# Antibody variants against a blue (type 1) copper domain protein

The target was a blue (type 1) copper domain-containing protein from Bacteroidota.

Target sequence: MVVEETPAVEEVVMDETPVTEIIKLEEVEGAFTTTELNLKPGTYSFEVTNNGIDHEVAFVLAPNKEDIQESDFIADAMLTKTIKDGETASSKVPVTLEKGEYVYFCPLNNTPKYKLIVE

Starting antibody Fv, numbered sequentially along each chain: VH: QVQLVQSGAEVKKPGASVKVSCKASGYTFTSSSMHWVRQAPGQGLEWMGRINLLSGATKYAPRLQDRVTMTRDTSTSTVYMELSSLRSEDTAVYYCARLVSEPDAYWGQGTTVTVSS VL: DVVMTQSPLSLPVTLGQPASISCKSSQSLQRFMAHDALNWFQQRPGQSPRRLIYEATSRASGVPDRFSGSGSGTDFTLKISRVEAEDVGVYYCMQSVQDPKTFGQGTRLEIK

Here is the predicted structure of the unmutated complex.
């Protein structure tokens, strides 16, 4: 998302508060509709919508490693609630992501693990 | 409010097929999946499968998957369940239902299918 | 498949007395941070089923507060605090945690 602002406007609006970018994701039965994410290091909020799944779904972000355990889940990225059909929820707090490889998936929807690459 | 109205009773011979319709009103037709559940005389409830009304995607109970087909027609807000190669054991009341929607579930009135030689 | 086991299968009750129905699942109905995916249905004689309880403890719209659900994981209970004549029928638990959706065998409630 590129805001077409002049340098002077950005200079006037310089705020020490970090900008949180919103990543919008959608789950359909058995899958996310976005199958890979490529991000730069930064602070993000994940917003997930349940589109047509007749049970609760969730969102998990974890480092891309073998044998991911619940202790590996990035707690800040967990949604404020599970989401029912037609609902949208966001991650609890802004998530700071450093350079590396991550995966995202939903264990309640039996999705694959999708790559999230930060570089 | 939400209503699910099913087609009328059917009498069939073994080996035939039956197609039961379920017309929905009082809500957005594509907002949830429609399930089919059957109940043999004096018996409990058996889940047959579901169809996602937006996408048309289906999931069927493994015991029935070779014989059951579910379809929908969004223009008429109608769901269909077809069961082929009928046997006497298929004699039951067949229900369509918004089975897992929350806070409320909704059931059709049921369609009696009798399979007899 | 998740096996759902109800007890008792037959429940004669004196009018005005409490009733309790047990439902056990072969595996947990609570996954991750989701609510327990356990539902209770009532089927009165000659009628379609109707849902009484969803998410193990939540009453559906229009269900009297004498009906309550409890339990978690694999063990669930439906209670009726004071049975009324209109409560006659068959009660089913159902898991909705995964496909196929599976029901208990049913509990027939009758007034003695």
């Amino acid at each position: 998302m590129v805001v077409e602002e002049t340098p002077a406007v950005e200079e006037v609006v310089m705020d020490e508060t970090p900008v949180t970018e919103i990543i919008k994701l959608e789950e359909v039965e058995g899958a996310f509709t976005t199958t890979e994410l490529n991000l730069k290091p930064g602070t993000y909020s994940f917003e997930v919508t349940n589109n047509g799944i007749d049970h609760e779904v969730a969102f998990v972000l974890a480092p891309n490693k073998e044998d991911i355990q619940e202790s590996d889940f990035i707690a800040d990225a967990m949604l404020t609630k599970t989401i029912k059909d037609g609902e949208t929820a966001s991650s609890k707090v802004p998530v700071t992501l450093e350079k590396g490889e991550y995966v995202y998936f939903c264990p309640l929807n039996n999705t694959p693990k999708y790559k999230l690459i930060v570089e | 409010q939400v209503q699910l109205v099913q087609s009328g009773a059917e009498v069939k011979k073994p080996g035939a097929s039956v197609k039961v319709s379920c017309k929905a009103s009082g809500y957005t037709f594509t907002s949830s999946s429609m399930h089919w559940v059957r109940q043999a005389p004096g018996q409990g409830l058996e889940w047959m499968g579901r169809i996602n009304l937006l996408s048309g995607a289906t999931k069927y109970a493994p015991r029935l998957q070779d014989r059951v087909t579910m379809t929908r027609d969004t223009s008429t807000s109608t769901v269909y369940m077809e069961l082929s190669s009928l046997r006497s054991e298929d004699t039951a009341v067949y229900y369509c239902a918004r089975l897992v929607s929350e806070p409320d579930a909704y059931w059709g009135q049921g369609t009696t299918v009798t399979v007899s030689s | 498949d998740v096996v759902m086991t109800q007890s008792p299968l037959s429940l004669p009750v004196t009018l005005g007395q409490p009733a309790s129905i047990s439902c056990k699942s072969s595996q947990s109905l609570q996954r991750f941070m989701a609510h327990d995916a356990l539902n209770w249905f009532q089927q009165r004689p000659g009628q379609s089923p109707r849902r009484l309880i969803y998410e193990a403890t939540s009453r559906a719209s229009g269900v009297p507060d004498r009906f309550s659900g409890s339990g978690s994981g694999t063990d669930f209970t439906l209670k009726i605090s004071r049975v009324e004549a209109e409560d006659v029928g068959v009660y089913y638990c159902m898991q909705s945690v995964q496909d196929p959706k599976t029901f208990g065998q049913g509990t027939r409630l009758e007034i003695k």

All structures and binding effects here were model predictions, and experiments might show otherwise.

1. Light R31->Y was predicted to disfavor complex formation. In CDR-L1, the arginine had hydrogen-bonded to the backbone of target P107 and rested against target L108. Tyrosine may have lacked the reach and flexibility for that loop, but the variant could not be placed reliably. The starting design remained the baseline.

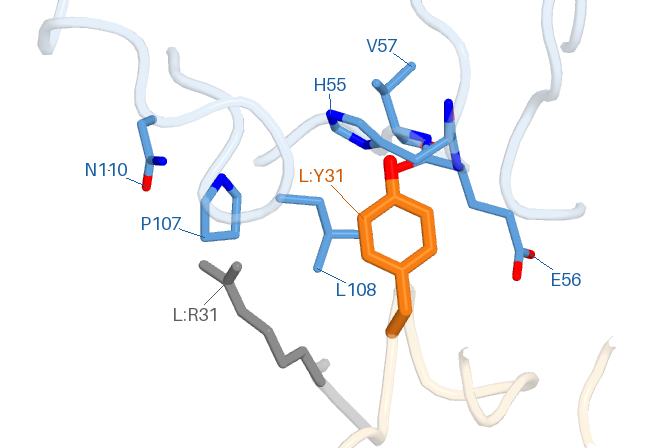
Light R31->Y overlaid on the earlier pose near target P107 and L108, with the old side chain gray, the new one orange and target residues blue. Only one of the repeated predictions is pictured each time, with dashes for its possible hydrogen bonds; the text goes by what most predictions agree on, which may be fewer bonds.

2. Heavy S32->G with heavy E102->S seemed to enhance predicted affinity. In CDR-H1, the serine had only grazed target D85, whereas glycine made a backbone-to-backbone hydrogen bond with target G52, perhaps because the loops could approach more closely. In CDR-H3, a salt bridge to target K84 became a hydrogen bond. Heavy S31 also gained a bond to target D85, and heavy L54 met target N51. Neither substitution was tested alone, and both entered the baseline.

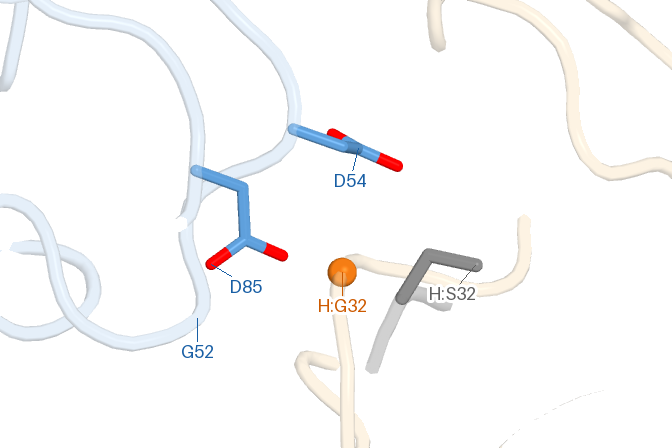
Heavy S32->G beside target G52, D54 and D85.

3. Heavy S55->G with heavy S102->N was likely a major setback. Heavy S55, in CDR-H2, had just brushed target E29, while heavy S102 had bonded to target K84. No dependable pose emerged, and these modest contacts did not explain so large a decline.

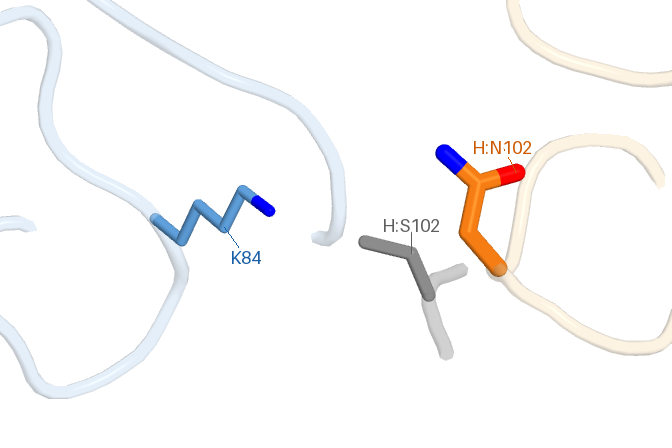
Heavy S102->N beside target K84.

4. Light M33->Q with light E55->W was predicted to strongly disfavor complex formation. The methionine had lain against target T80 and K81, and the CDR-L2 glutamate had formed a salt bridge with target K84. The new arrangement was uncertain, but glutamine offered a less hydrophobic surface and tryptophan could not supply the charge.

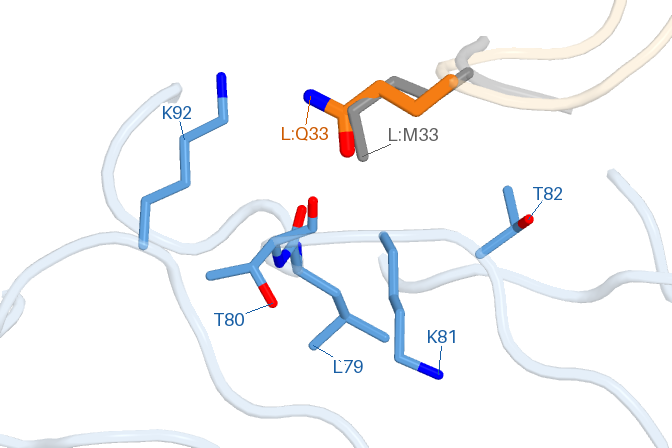
Light M33->Q overlaid on the earlier pose near target T80 and K81.

5. Heavy S101->K with light E55->Q seemed to diminish modelled affinity sharply. Lysine kept the serine's packing against target D54, which also gained a salt bridge from heavy R98. Glutamine removed a like-charge pairing with target E56 but gave up the bridge to target K84. Heavy N52 and L54 also lost their contacts with target G52 and N51, respectively. Together the losses apparently outweighed the gains.

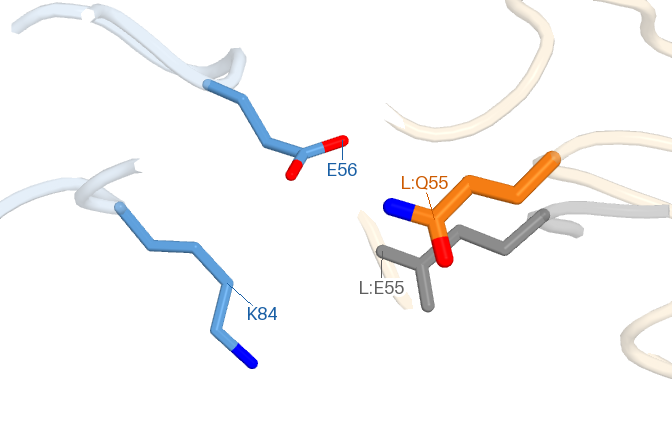
Light E55->Q with target E56 and K84.

6. Heavy G32->S with light M33->K was likely a severe setback. The glycine had bonded to the backbone of target G52, and the methionine had packed against target T80 and K81. Lysine might have been repelled by target K81, though paired substitutions and an unreliable pose left the cause open.

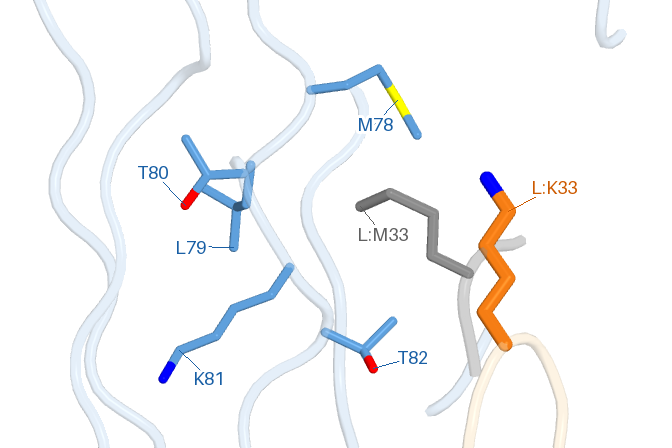
Light M33->K near target M78, T80 and K81.

7. Heavy S31->F was computed to weigh heavily against complex formation. The serine had hydrogen-bonded to target D85. The variant had no trustworthy placement, but a bulky ring without a hydroxyl plausibly suited this acidic loop position poorly.

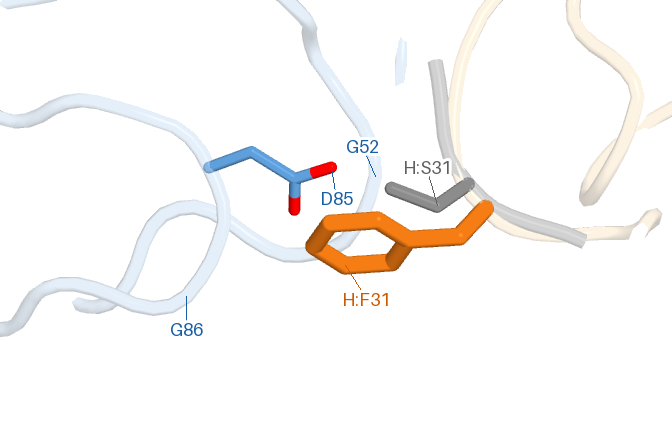
Heavy S31->F overlaid on the earlier pose near target G52, D85 and G86.

8. Heavy R50->E with heavy S101->N seemed to diminish predicted affinity. The CDR-H2 arginine had formed a salt bridge with target E29, whereas glutamate put a negative charge near both target E29 and D54. Heavy N101 made a backbone-to-backbone bond with target D54 where serine had packed, and heavy K59 took up a bridge to target E29. These gains probably failed to offset the repulsion.

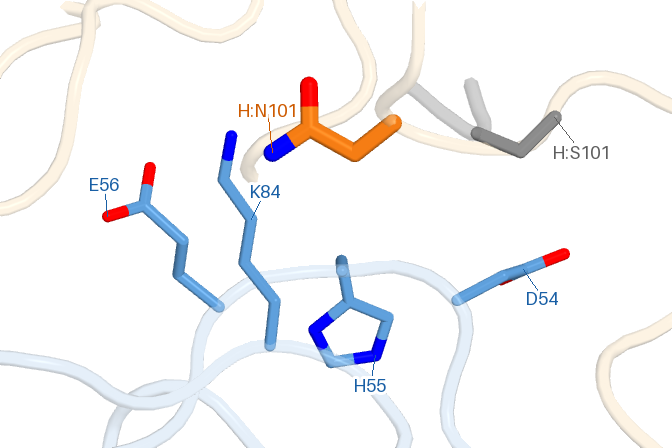
Heavy S101->N with target D54, H55, E56 and K84.

9. Heavy S102->D with light H35->R was likely a large setback. The serine had bonded to target K84, and the CDR-L1 histidine had held target E56 through packing and both backbone and side-chain hydrogen bonds. Although each new charge complemented its partner, no convincing pose resulted, suggesting that fit mattered more than charge alone.

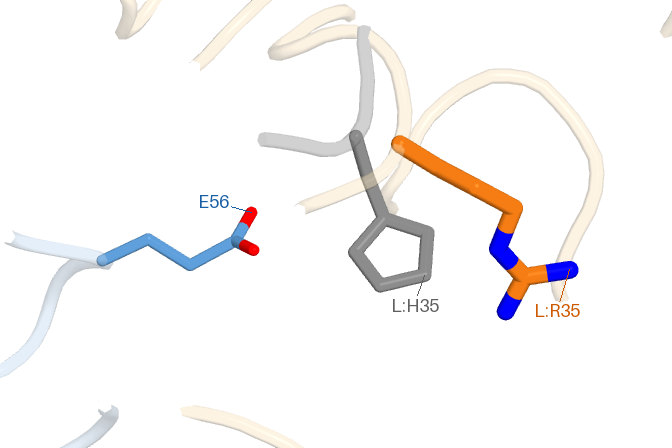
Light H35->R overlaid on the earlier pose beside target E56.

10. Heavy G32->H with light R31->L was predicted to disfavor complex formation greatly. The glycine had bonded to target G52, and the arginine had rested on target P107 and L108. Histidine may have crowded the close backbone approach, and leucine had less reach than arginine, but the structure was too uncertain to confirm either idea.

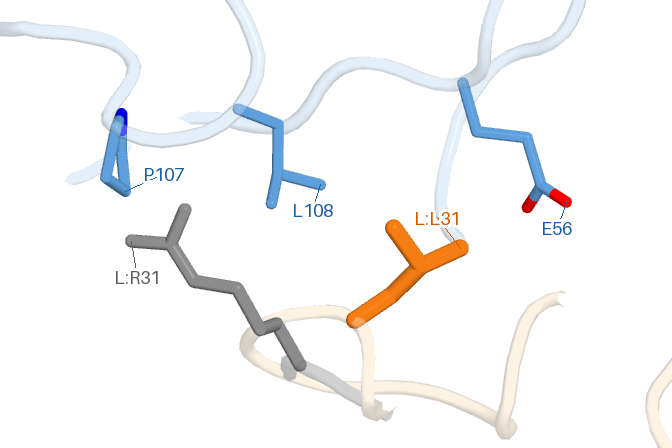
Light R31->L near target E56, P107 and L108.

11. Heavy S55->Q seemed to enhance computed affinity. Where serine had scarcely reached target E29, glutamine packed along target V28 and E29 and hydrogen-bonded to the latter's backbone. Its extra length probably brought a polar tip within reach of that strand. Heavy H35 also gained a bond to target D54, and light M33 contacted target M78. The substitution joined those from round 2 in the baseline.

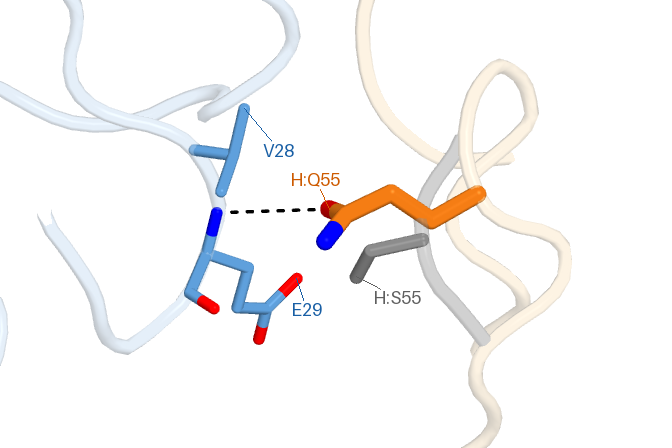
Heavy S55->Q beside target V28 and E29.

12. Heavy S33->R with heavy S102->I was likely a serious setback. Arginine formed a salt bridge with target E29 but only packed against target D54, to which the serine's backbone had bonded. Isoleucine likewise replaced a hydrogen bond to target K84 with packing. Heavy G32 lost its bond to target D85, heavy N52 its bond to target G52, and heavy Q55 its contact with target V28. The added bulk may have displaced the surrounding loops.

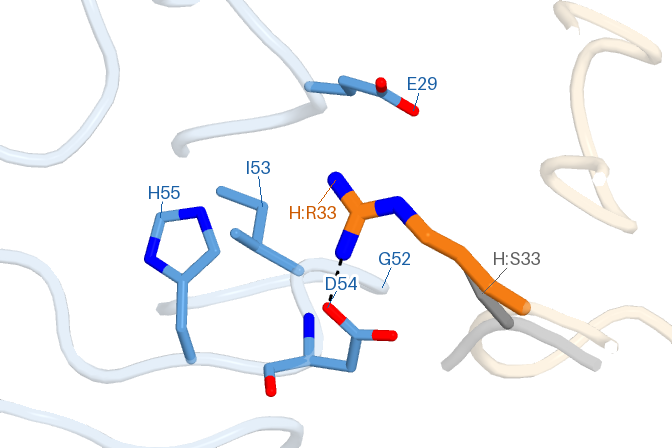
Heavy S33->R among target E29, G52 and D54.

13. Heavy G32->T with light H35->F was expected to strongly disfavor complex formation. In this baseline, the glycine's backbone had bonded to target D85 and the histidine to target E56. The variant could not be positioned with confidence. Threonine's branching may have been hard to accommodate, and phenylalanine had no ring nitrogen for hydrogen bonding.

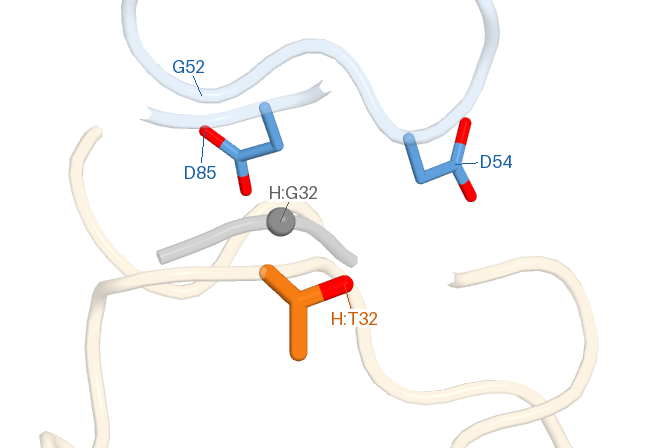
Heavy G32->T near target G52, D54 and D85.

14. Heavy Q55->S with light H35->D seemed to diminish predicted affinity steeply. Serine removed the glutamine that had reached target V28 and E29, and no reliable pose remained. Because the variant differed from the round 2 design only at light 35, the loss of a defined pose pointed to aspartate, plausibly through repulsion from target E56.

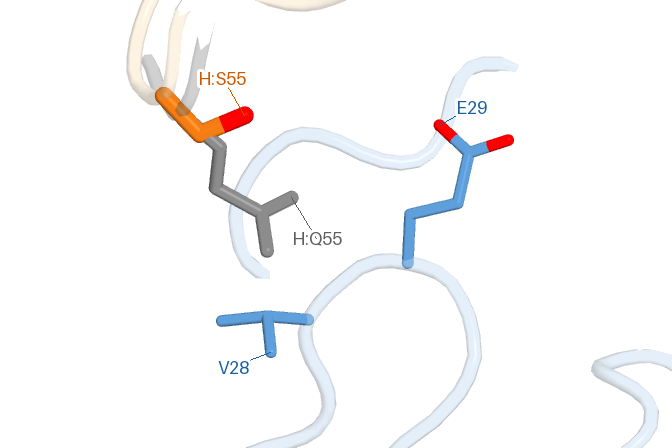
Heavy Q55->S overlaid on the earlier pose beside target V28 and E29.

15. Heavy L54->K with light K101->Y was likely an improvement. The CDR-H2 leucine had only skimmed target N51 in this baseline, while lysine both packed against it and donated a hydrogen bond. In CDR-L3, tyrosine lightly touched target H55 where lysine had made no steady contact. Heavy A57 gained packing on target E29, although light R31 lost its bond to target P107, and light F32 and M33 lost contact with target A58 and M78, respectively. The two contributions could not be separated, and both substitutions entered the baseline.

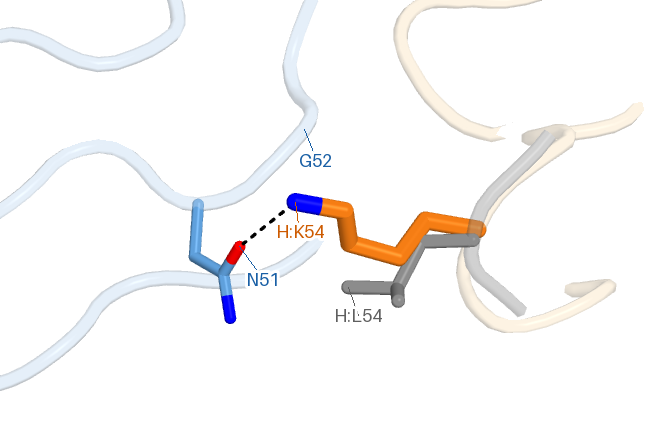
Heavy L54->K beside target N51 and G52.

16. Heavy G32->S with heavy Q55->V was predicted to disfavor complex formation. Serine bonded to target D54 in place of the glycine's backbone bonds to target G52 and D85, and heavy S33 lost its own bond to target D54. Valine retained packing on target V28 but no longer engaged target E29. A thinner hydrogen-bond network probably explained the decline, and the baseline stood.

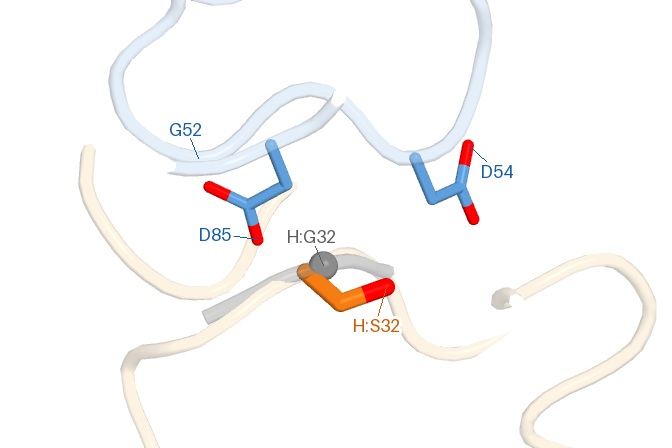
Heavy G32->S with target G52, D54 and D85.

The best design was that of round 15, carrying heavy S32->G, L54->K, S55->Q and E102->S with light K101->Y. It ranked far above the start, and its interface was predicted with confidence.

Final sequence: VH: QVQLVQSGAEVKKPGASVKVSCKASGYTFTSGSMHWVRQAPGQGLEWMGRINLKQGATKYAPRLQDRVTMTRDTSTSTVYMELSSLRSEDTAVYYCARLVSSPDAYWGQGTTVTVSS VL: DVVMTQSPLSLPVTLGQPASISCKSSQSLQRFMAHDALNWFQQRPGQSPRRLIYEATSRASGVPDRFSGSGSGTDFTLKISRVEAEDVGVYYCMQSVQDPYTFGQGTRLEIK

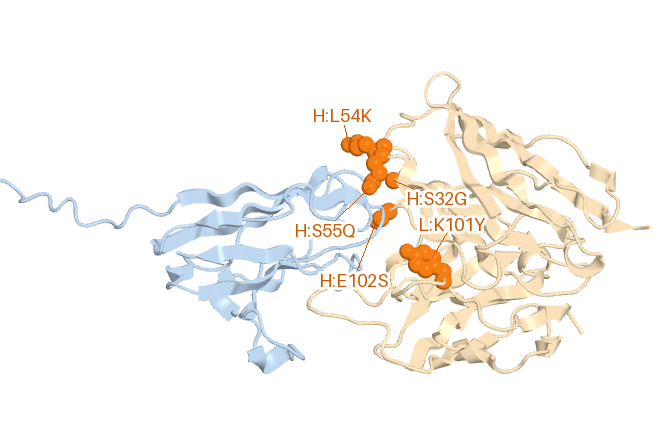
The whole final complex, with the target pale blue, the antibody pale orange and side chains that differ from the start as orange spheres.

On the heavy chain, the predictions favored small residues in CDR-H1, where S31, G32 and S33 hydrogen-bonded to target G52, D54 and D85, largely through the backbone. Heavy H35 and V100 added contacts with target D54. In CDR-H2 they favored a positive charge at heavy 50 facing target E29, asparagine at heavy 52 for target G52, and long side chains with polar tips at heavy 54 and 55, reaching target N51 and the V28–E29 strand. Heavy Q55 was the only gain shown by a single substitution.

On the light chain, the predictions favored keeping R31 against target L108 and hydrophobic M33 against target K81, along with light H35 bonded to target E56 and acidic light E55 paired with target K84. Aromatic light F32 covered target V60, F73, P107 and L108, but was never varied. The predictions argued against bulk at heavy 31 to 33, acids facing target E29, D54 or E56, and trading established hydrogen bonds for charge pairing alone, although most of these cautions rested on paired substitutions.